# Side-chain swaps in a minibinder against a bacterial TIGR02217 family protein

Target, a bacterial TIGR02217 family protein (possibly one domain of it): MQAFHEVTFPLDVALGASGGPERRTDVVLLGSGREERNARWAHSRRRYDAGYGVKSLAGLQAVVAFFEERRGRLHGFRFRDRLDHASSQPGAAPSPADQPIGTGDGETSGFALAKTYGLGPGAYVRPIAKPVAGTVRVAVAGVETAAFTLDATTGLVTLAAPPPDGAAVTAGFLFDVPVRFDTDRLDVNLTSFAAGEIPSIPLVEIRV

Starting binder: QNIKYSKPAQKELLKIWAKAAKVFKESGGNLSEEEYNKLVDEDLEAIKEGLSEEQLEEQREMAKKSYKALKERQKNQ

Predicted starting complex, target first:
Amino acid sequence: MQAFHEVTFPLDVALGASGGPERRTDVVLLGSGREERNARWAHSRRRYDAGYGVKSLAGLQAVVAFFEERRGRLHGFRFRDRLDHASSQPGAAPSPADQPIGTGDGETSGFALAKTYGLGPGAYVRPIAKPVAGTVRVAVAGVETAAFTLDATTGLVTLAAPPPDGAAVTAGFLFDVPVRFDTDRLDVNLTSFAAGEIPSIPLVEIRV
Amino acid sequence: QNIKYSKPAQKELLKIWAKAAKVFKESGGNLSEEEYNKLVDEDLEAIKEGLSEEQLEEQREMAKKSYKALKERQKNQ
């Protein structure tokens, strides 16, 4: 039984969605008056509402059909985040040098795709499990290679031969966010929609 | 899958696969599968003394997979 569907949420609706990363931090005031802050999540997760992207009755009907095909919250799917779906800077095509994904040791051929946010010791490395097939480029020691395979359902790159010890392995790609609907109830009100109200279509990133 | 390559073979294979990517790109994606496989086979032949039969077969199989991936990438540009 497949829990995750390798299909993409309607791209025209996704283009107008709102949302972004969420984190969870516990904040506790101590008896001294000092504050203790503890992160509950190692990785952020994204939250979106796709309602802002619904521009027509046909678009709304497409979302309802997509919701039914996923059985509400049951099956995950791919969502294209307009603001964060590339290894490259906004407006630039992916380059094989964009993102570090590992370093060769002469023995390892498999490298998981990742996107790094920030520089230095505080950088956040995000696992990228749902790259867009046909967009992945890979370089070893700064030189693009043809010899790799991609499991687009996991984000695993496998090189034809293990890179030499110390060789930087980098990748460029587009990617989707694995999400699910964050409701089992999709309220459709044709009168409210015709009057210009924004439907609520909540989505949440899932771990795959 | 656990095929071990010598350090010289690793370096030569890296060069071969970098060349394959470059030639495909310079062709504008117009290189046929036969032409691509021939390019790779000729380069592998030149270094075959440094490779076992099993290693050569693994690299030839990768040529087929990599051509398919390159054509798919071309479609999505």

Nothing was tested experimentally; all structures and effects on binding are model predictions.

## E72→K

Binder E72, in helix 3, lay against target G134. This candidate was predicted to be detrimental, and the starting design remained the parent sequence. K72 touched both A133 and G134, so lost contact did not explain the result. A positive charge may have been unfavorable beside binder R73, which was already near target R137.

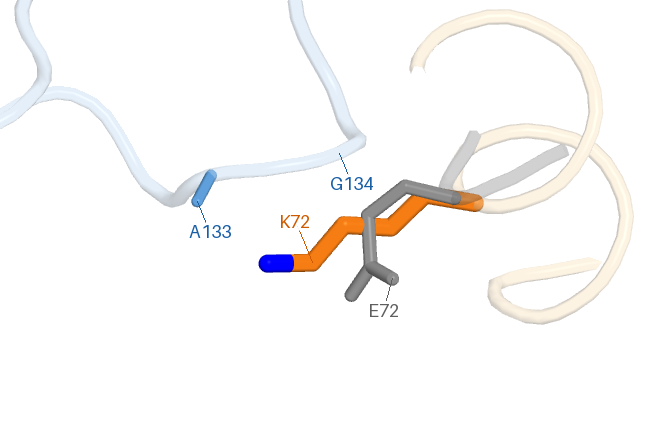
E72→K beside target A133 and G134, with the old side chain gray, the new one orange and target residues blue. Throughout, dashed lines are the polar contacts of just the one model drawn; some don't hold up in repeat predictions, and the text doesn't count them.

## K25→D

Binder K25, in helix 1, sat near the similarly charged target R137. Put simply, K25→D was predicted to make the binder stick more tightly, and it entered the parent sequence. D25 also faced a like charge, target E144, while binder Q10 gained contact with target P164. Relieving repulsion from R137 may have outweighed the new repulsion.

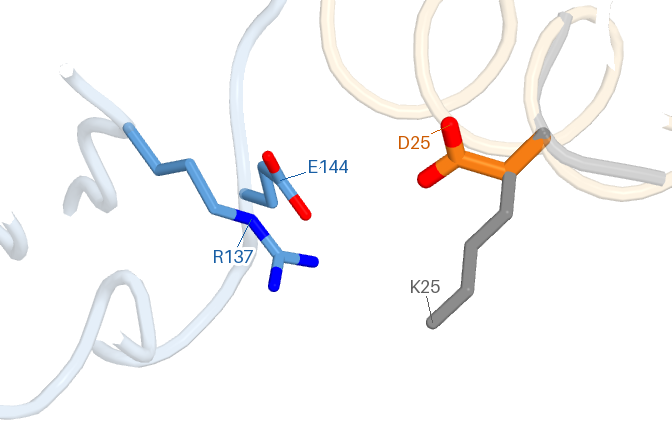
K25→D with target R137 and E144.

## Q59→Y

Binder Q59, in helix 3, hydrogen-bonded to the backbone of target A160. The computed consequence of Q59→Y for complex formation was a large loss, and the swap was dropped. No reliable binding arrangement emerged. A rigid aromatic ring probably could not reproduce the hydrogen bond of the slender, flexible glutamine.

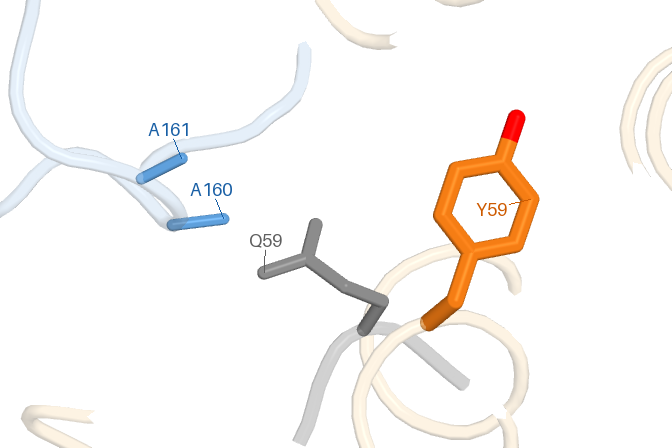
Q59→Y with target A160 and A161.

## I3→H and W17→L

Binder I3, in the N-terminal loop, grazed target P162. W17, in helix 1, rested on target A146 and A147 and formed a backbone-to-backbone hydrogen bond with A146. With both swaps applied, predicted binding weakened sharply, and neither was kept. The binder could not be placed with confidence. Losing the broad indole surface was a plausible cause, although the two effects were not separated.

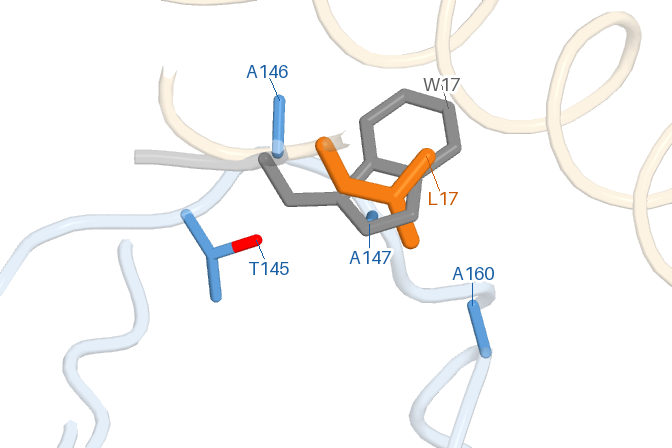
W17→L with target T145, A146, A147 and A160.

## N76→V

Binder N76, at the end of helix 3, hydrogen-bonded to the backbone of target A133. N76→V left predicted binding essentially unchanged, and the parent sequence retained asparagine. V76 leaned on target G134 and T135 instead. Either this packing compensated or the hydrogen bond had contributed little.

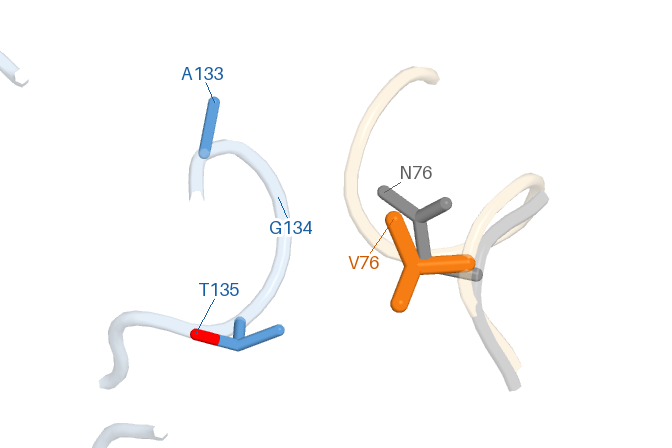
N76→V with target A133, G134 and T135.

## A21→L

Binder A21, in helix 1, sat against target A146. When leucine was introduced, the model's verdict was severe impairment, so alanine stayed. The candidate had no dependable docked position. The helix probably approached this target loop too closely to admit a larger side chain.

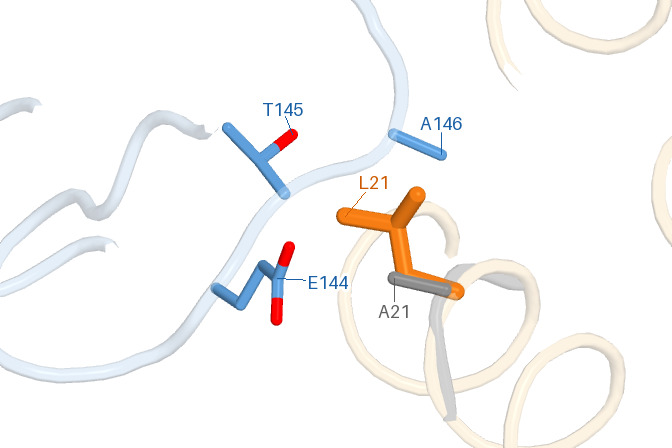
A21→L, laid onto the parent's pose, with target E144, T145 and A146.

## A21→I and M62→G

Binder A21 contacted target A146, while M62, in helix 3, spanned target A147, F148, T149 and A160. This candidate was computed to be highly detrimental and was discarded. Its placement was uncertain. Isoleucine may have crowded position 21, as suspected for leucine, while glycine removed a well-packed side chain and could have loosened the helix; either might have sufficed.

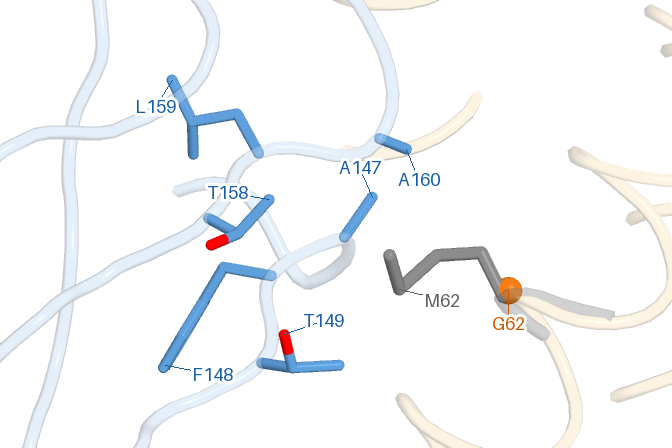
M62→G, laid onto the parent's pose, with target A147, F148, T149 and A160 among the surrounding residues.

## D25→K and M62→L

Binder D25 lay near target E144, and M62 covered target A147 to T149 and A160. In short, the pair was predicted to make the binder stick far less tightly, and the parent sequence stood. No credible complex was obtained. K25 had been compatible with docking in the starting design, which suggested that branched leucine fitted poorly in place of methionine, although M62→L was not tested alone.

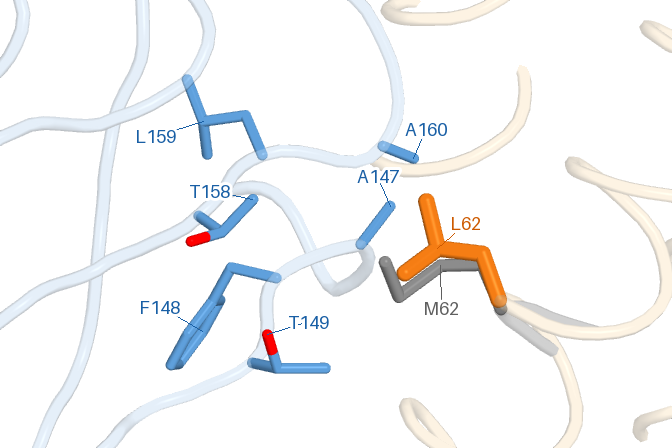
M62→L, laid onto the parent's pose, with target A147, F148, T149 and A160 among the surrounding residues.

## Y36→R and E58→V

Binder Y36, in helix 2, and E58, in helix 3, made only glancing contact with target A146 and A160, respectively. The modelled effect on complex formation was a heavy loss, and both swaps were rejected. The binder shifted on the target, and neither new residue held a consistent contact. Such marginal contacts explained little; the original residues may have supported the binder's own fold.

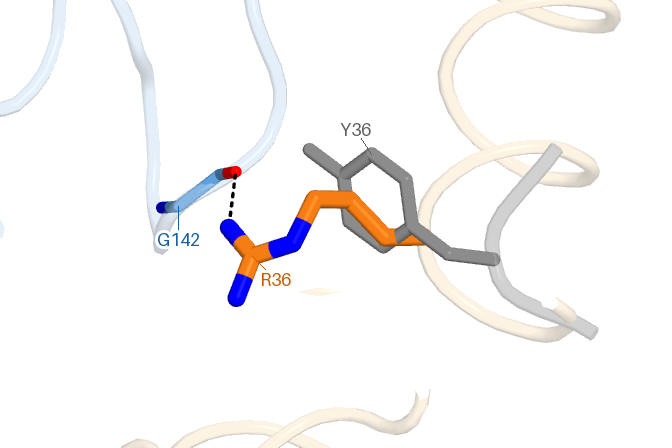
Y36→R near target G142, with the old binder laid onto the new pose.

## I3→A and L14→I

Binder I3 brushed target P162, and L14, in helix 1, nestled against target V140 and P164. With these swaps applied, predicted binding strengthened, and both joined the parent sequence. A3 made no lasting contact, whereas I14 kept both of leucine's partners. Binder Q10 gained a hydrogen bond to the backbone of target P162, and binder A18 now touched target V143. Helix 1 may have seated better, but neither swap could be credited individually.

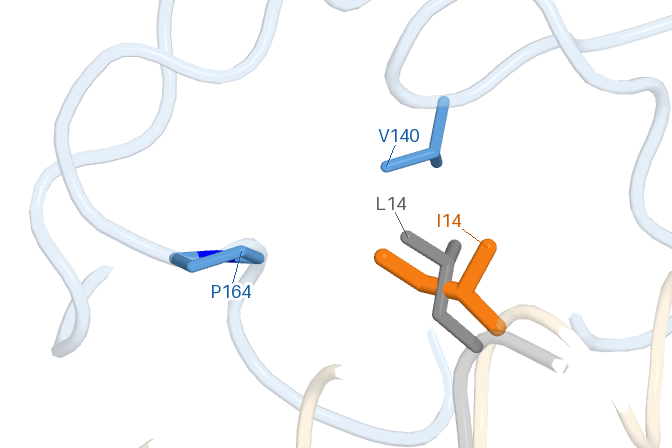
L14→I with target V140 and P164.

## Y5→F and R73→Y

Binder Y5, in the N-terminal loop, lay on target A161 and P162. R73, in helix 3, touched target G134 and the like-charged R137 and formed a salt bridge with target E144. Together the swaps greatly weakened predicted binding and were not retained. The model found no convincing pose. Tyrosine could not replace the salt bridge, a likely cost, while the importance of the Y5 hydroxyl remained unresolved.

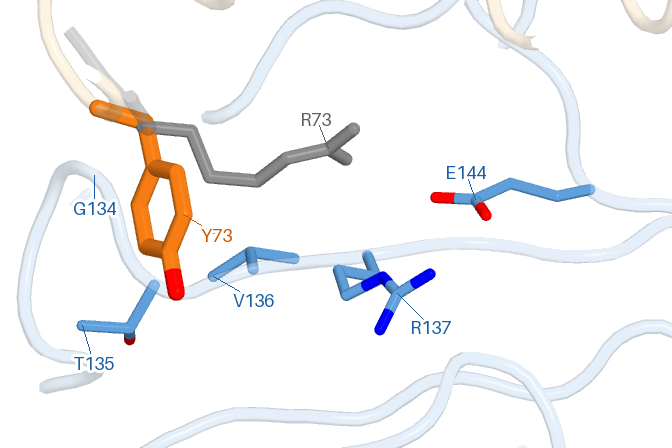
R73→Y, laid onto the parent's pose, with target G134, T135, V136, R137 and E144.

## Q59→L and E72→H

Binder Q59 hydrogen-bonded to the backbone of target A160, and E72 abutted target A133 and G134. Once both swaps were introduced, the computed verdict was major impairment, leaving the parent sequence in place. Docking was unreliable. Leucine offered no side-chain hydrogen bond and histidine removed a negative charge. Both positions had fared poorly when changed singly, so both swaps may have contributed.

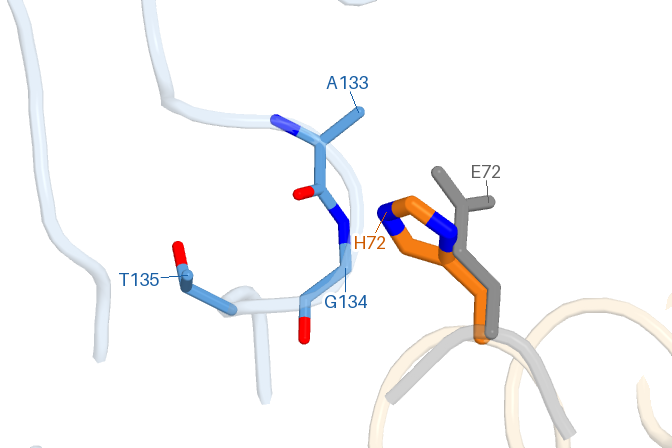
E72→H, laid onto the parent's pose, with target A133, G134 and T135.

## W17→L and L70→M

Binder W17 rested on target A146 and A147, while L70, in helix 3, only skimmed A146. The candidate was predicted to be strongly detrimental and was set aside. It settled into no trustworthy arrangement. W17→L had now fared badly with two different partners, which implicated the loss of tryptophan without isolating it.

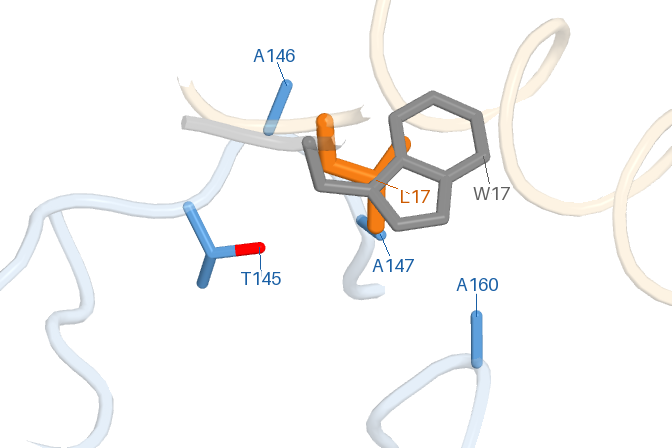
W17→L, laid onto the parent's pose, with target T145, A146, A147 and A160.

## Q10→E and W17→F

Binder Q10, in helix 1, hydrogen-bonded to the backbones of target G106 and P162 and touched P164; W17 covered target A146 and A147. Simply put, the model expected this candidate to stick much less tightly, and it was not carried forward. No well-defined complex formed. Glutamate cannot donate hydrogen bonds to backbone carbonyls, and phenylalanine offers less surface than tryptophan, so either swap could have been responsible.

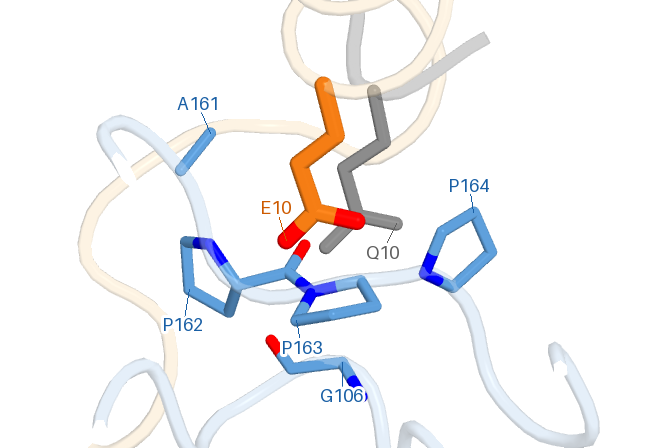
Q10→E with target G106 and A161 to P164.

## R73→T

Binder R73 lay against target G134 and R137 while pairing with target E144. The predicted consequence for complex formation was a large loss, and arginine was retained. The binding position became uncertain. Threonine, like the earlier tyrosine, was uncharged, and this single swap suggested that arginine's reach and salt bridge outweighed its repulsion from R137.

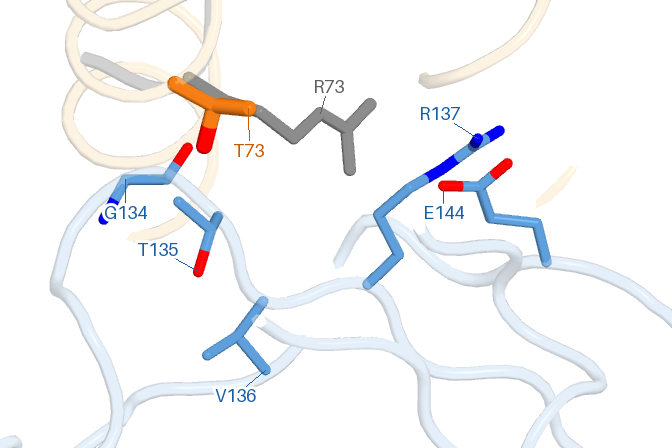
R73→T, laid onto the parent's pose, with target G134, T135, V136, R137 and E144.

## Resulting design and target preferences

The best design carried I3→A, L14→I and K25→D. It had a confidently modelled interface and was predicted to bind far better than the starting design.

Final binder: QNAKYSKPAQKELIKIWAKAAKVFDESGGNLSEEEYNKLVDEDLEAIKEGLSEEQLEEQREMAKKSYKALKERQKNQ

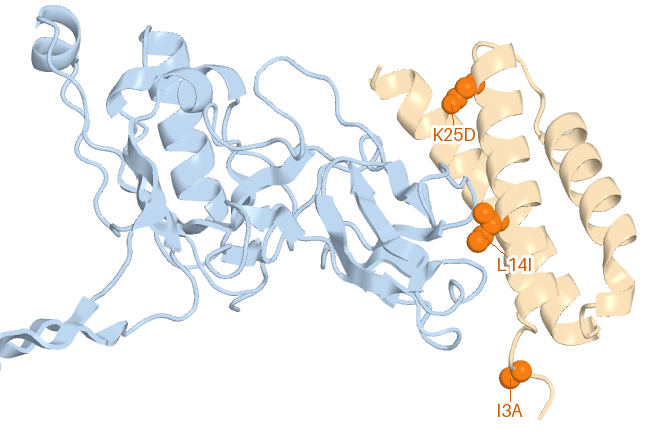
The final complex, with the target pale blue, the binder pale orange and side chains differing from the start as orange spheres.

The predictions favored close packing around target A146 to T149, with a small alanine at binder position 21. Paired swaps also pointed to a broad tryptophan at 17 and a flexible methionine at 62. A branched hydrophobic residue at binder position 14 suited target V140 and P164, with isoleucine preferred when accompanied by alanine at 3.

Around this packing, the favored design used glutamines at binder positions 10 and 59 to hydrogen-bond to the target backbone at G106, P162 and A160. Binder R73 paired with target E144, and binder K4 with target E107, although K4 was never varied. Acidic residues were preferred to lysine at binder positions 25 and 72, whereas 76 accepted asparagine or valine.

The clearest changes to avoid, on these predictions, were added bulk at binder position 21, replacement of the Q59 amide and loss of the long, positive side chain at 73. Shrinking W17, replacing M62 or making Q10 acidic also appeared risky, though each was tested only in combination.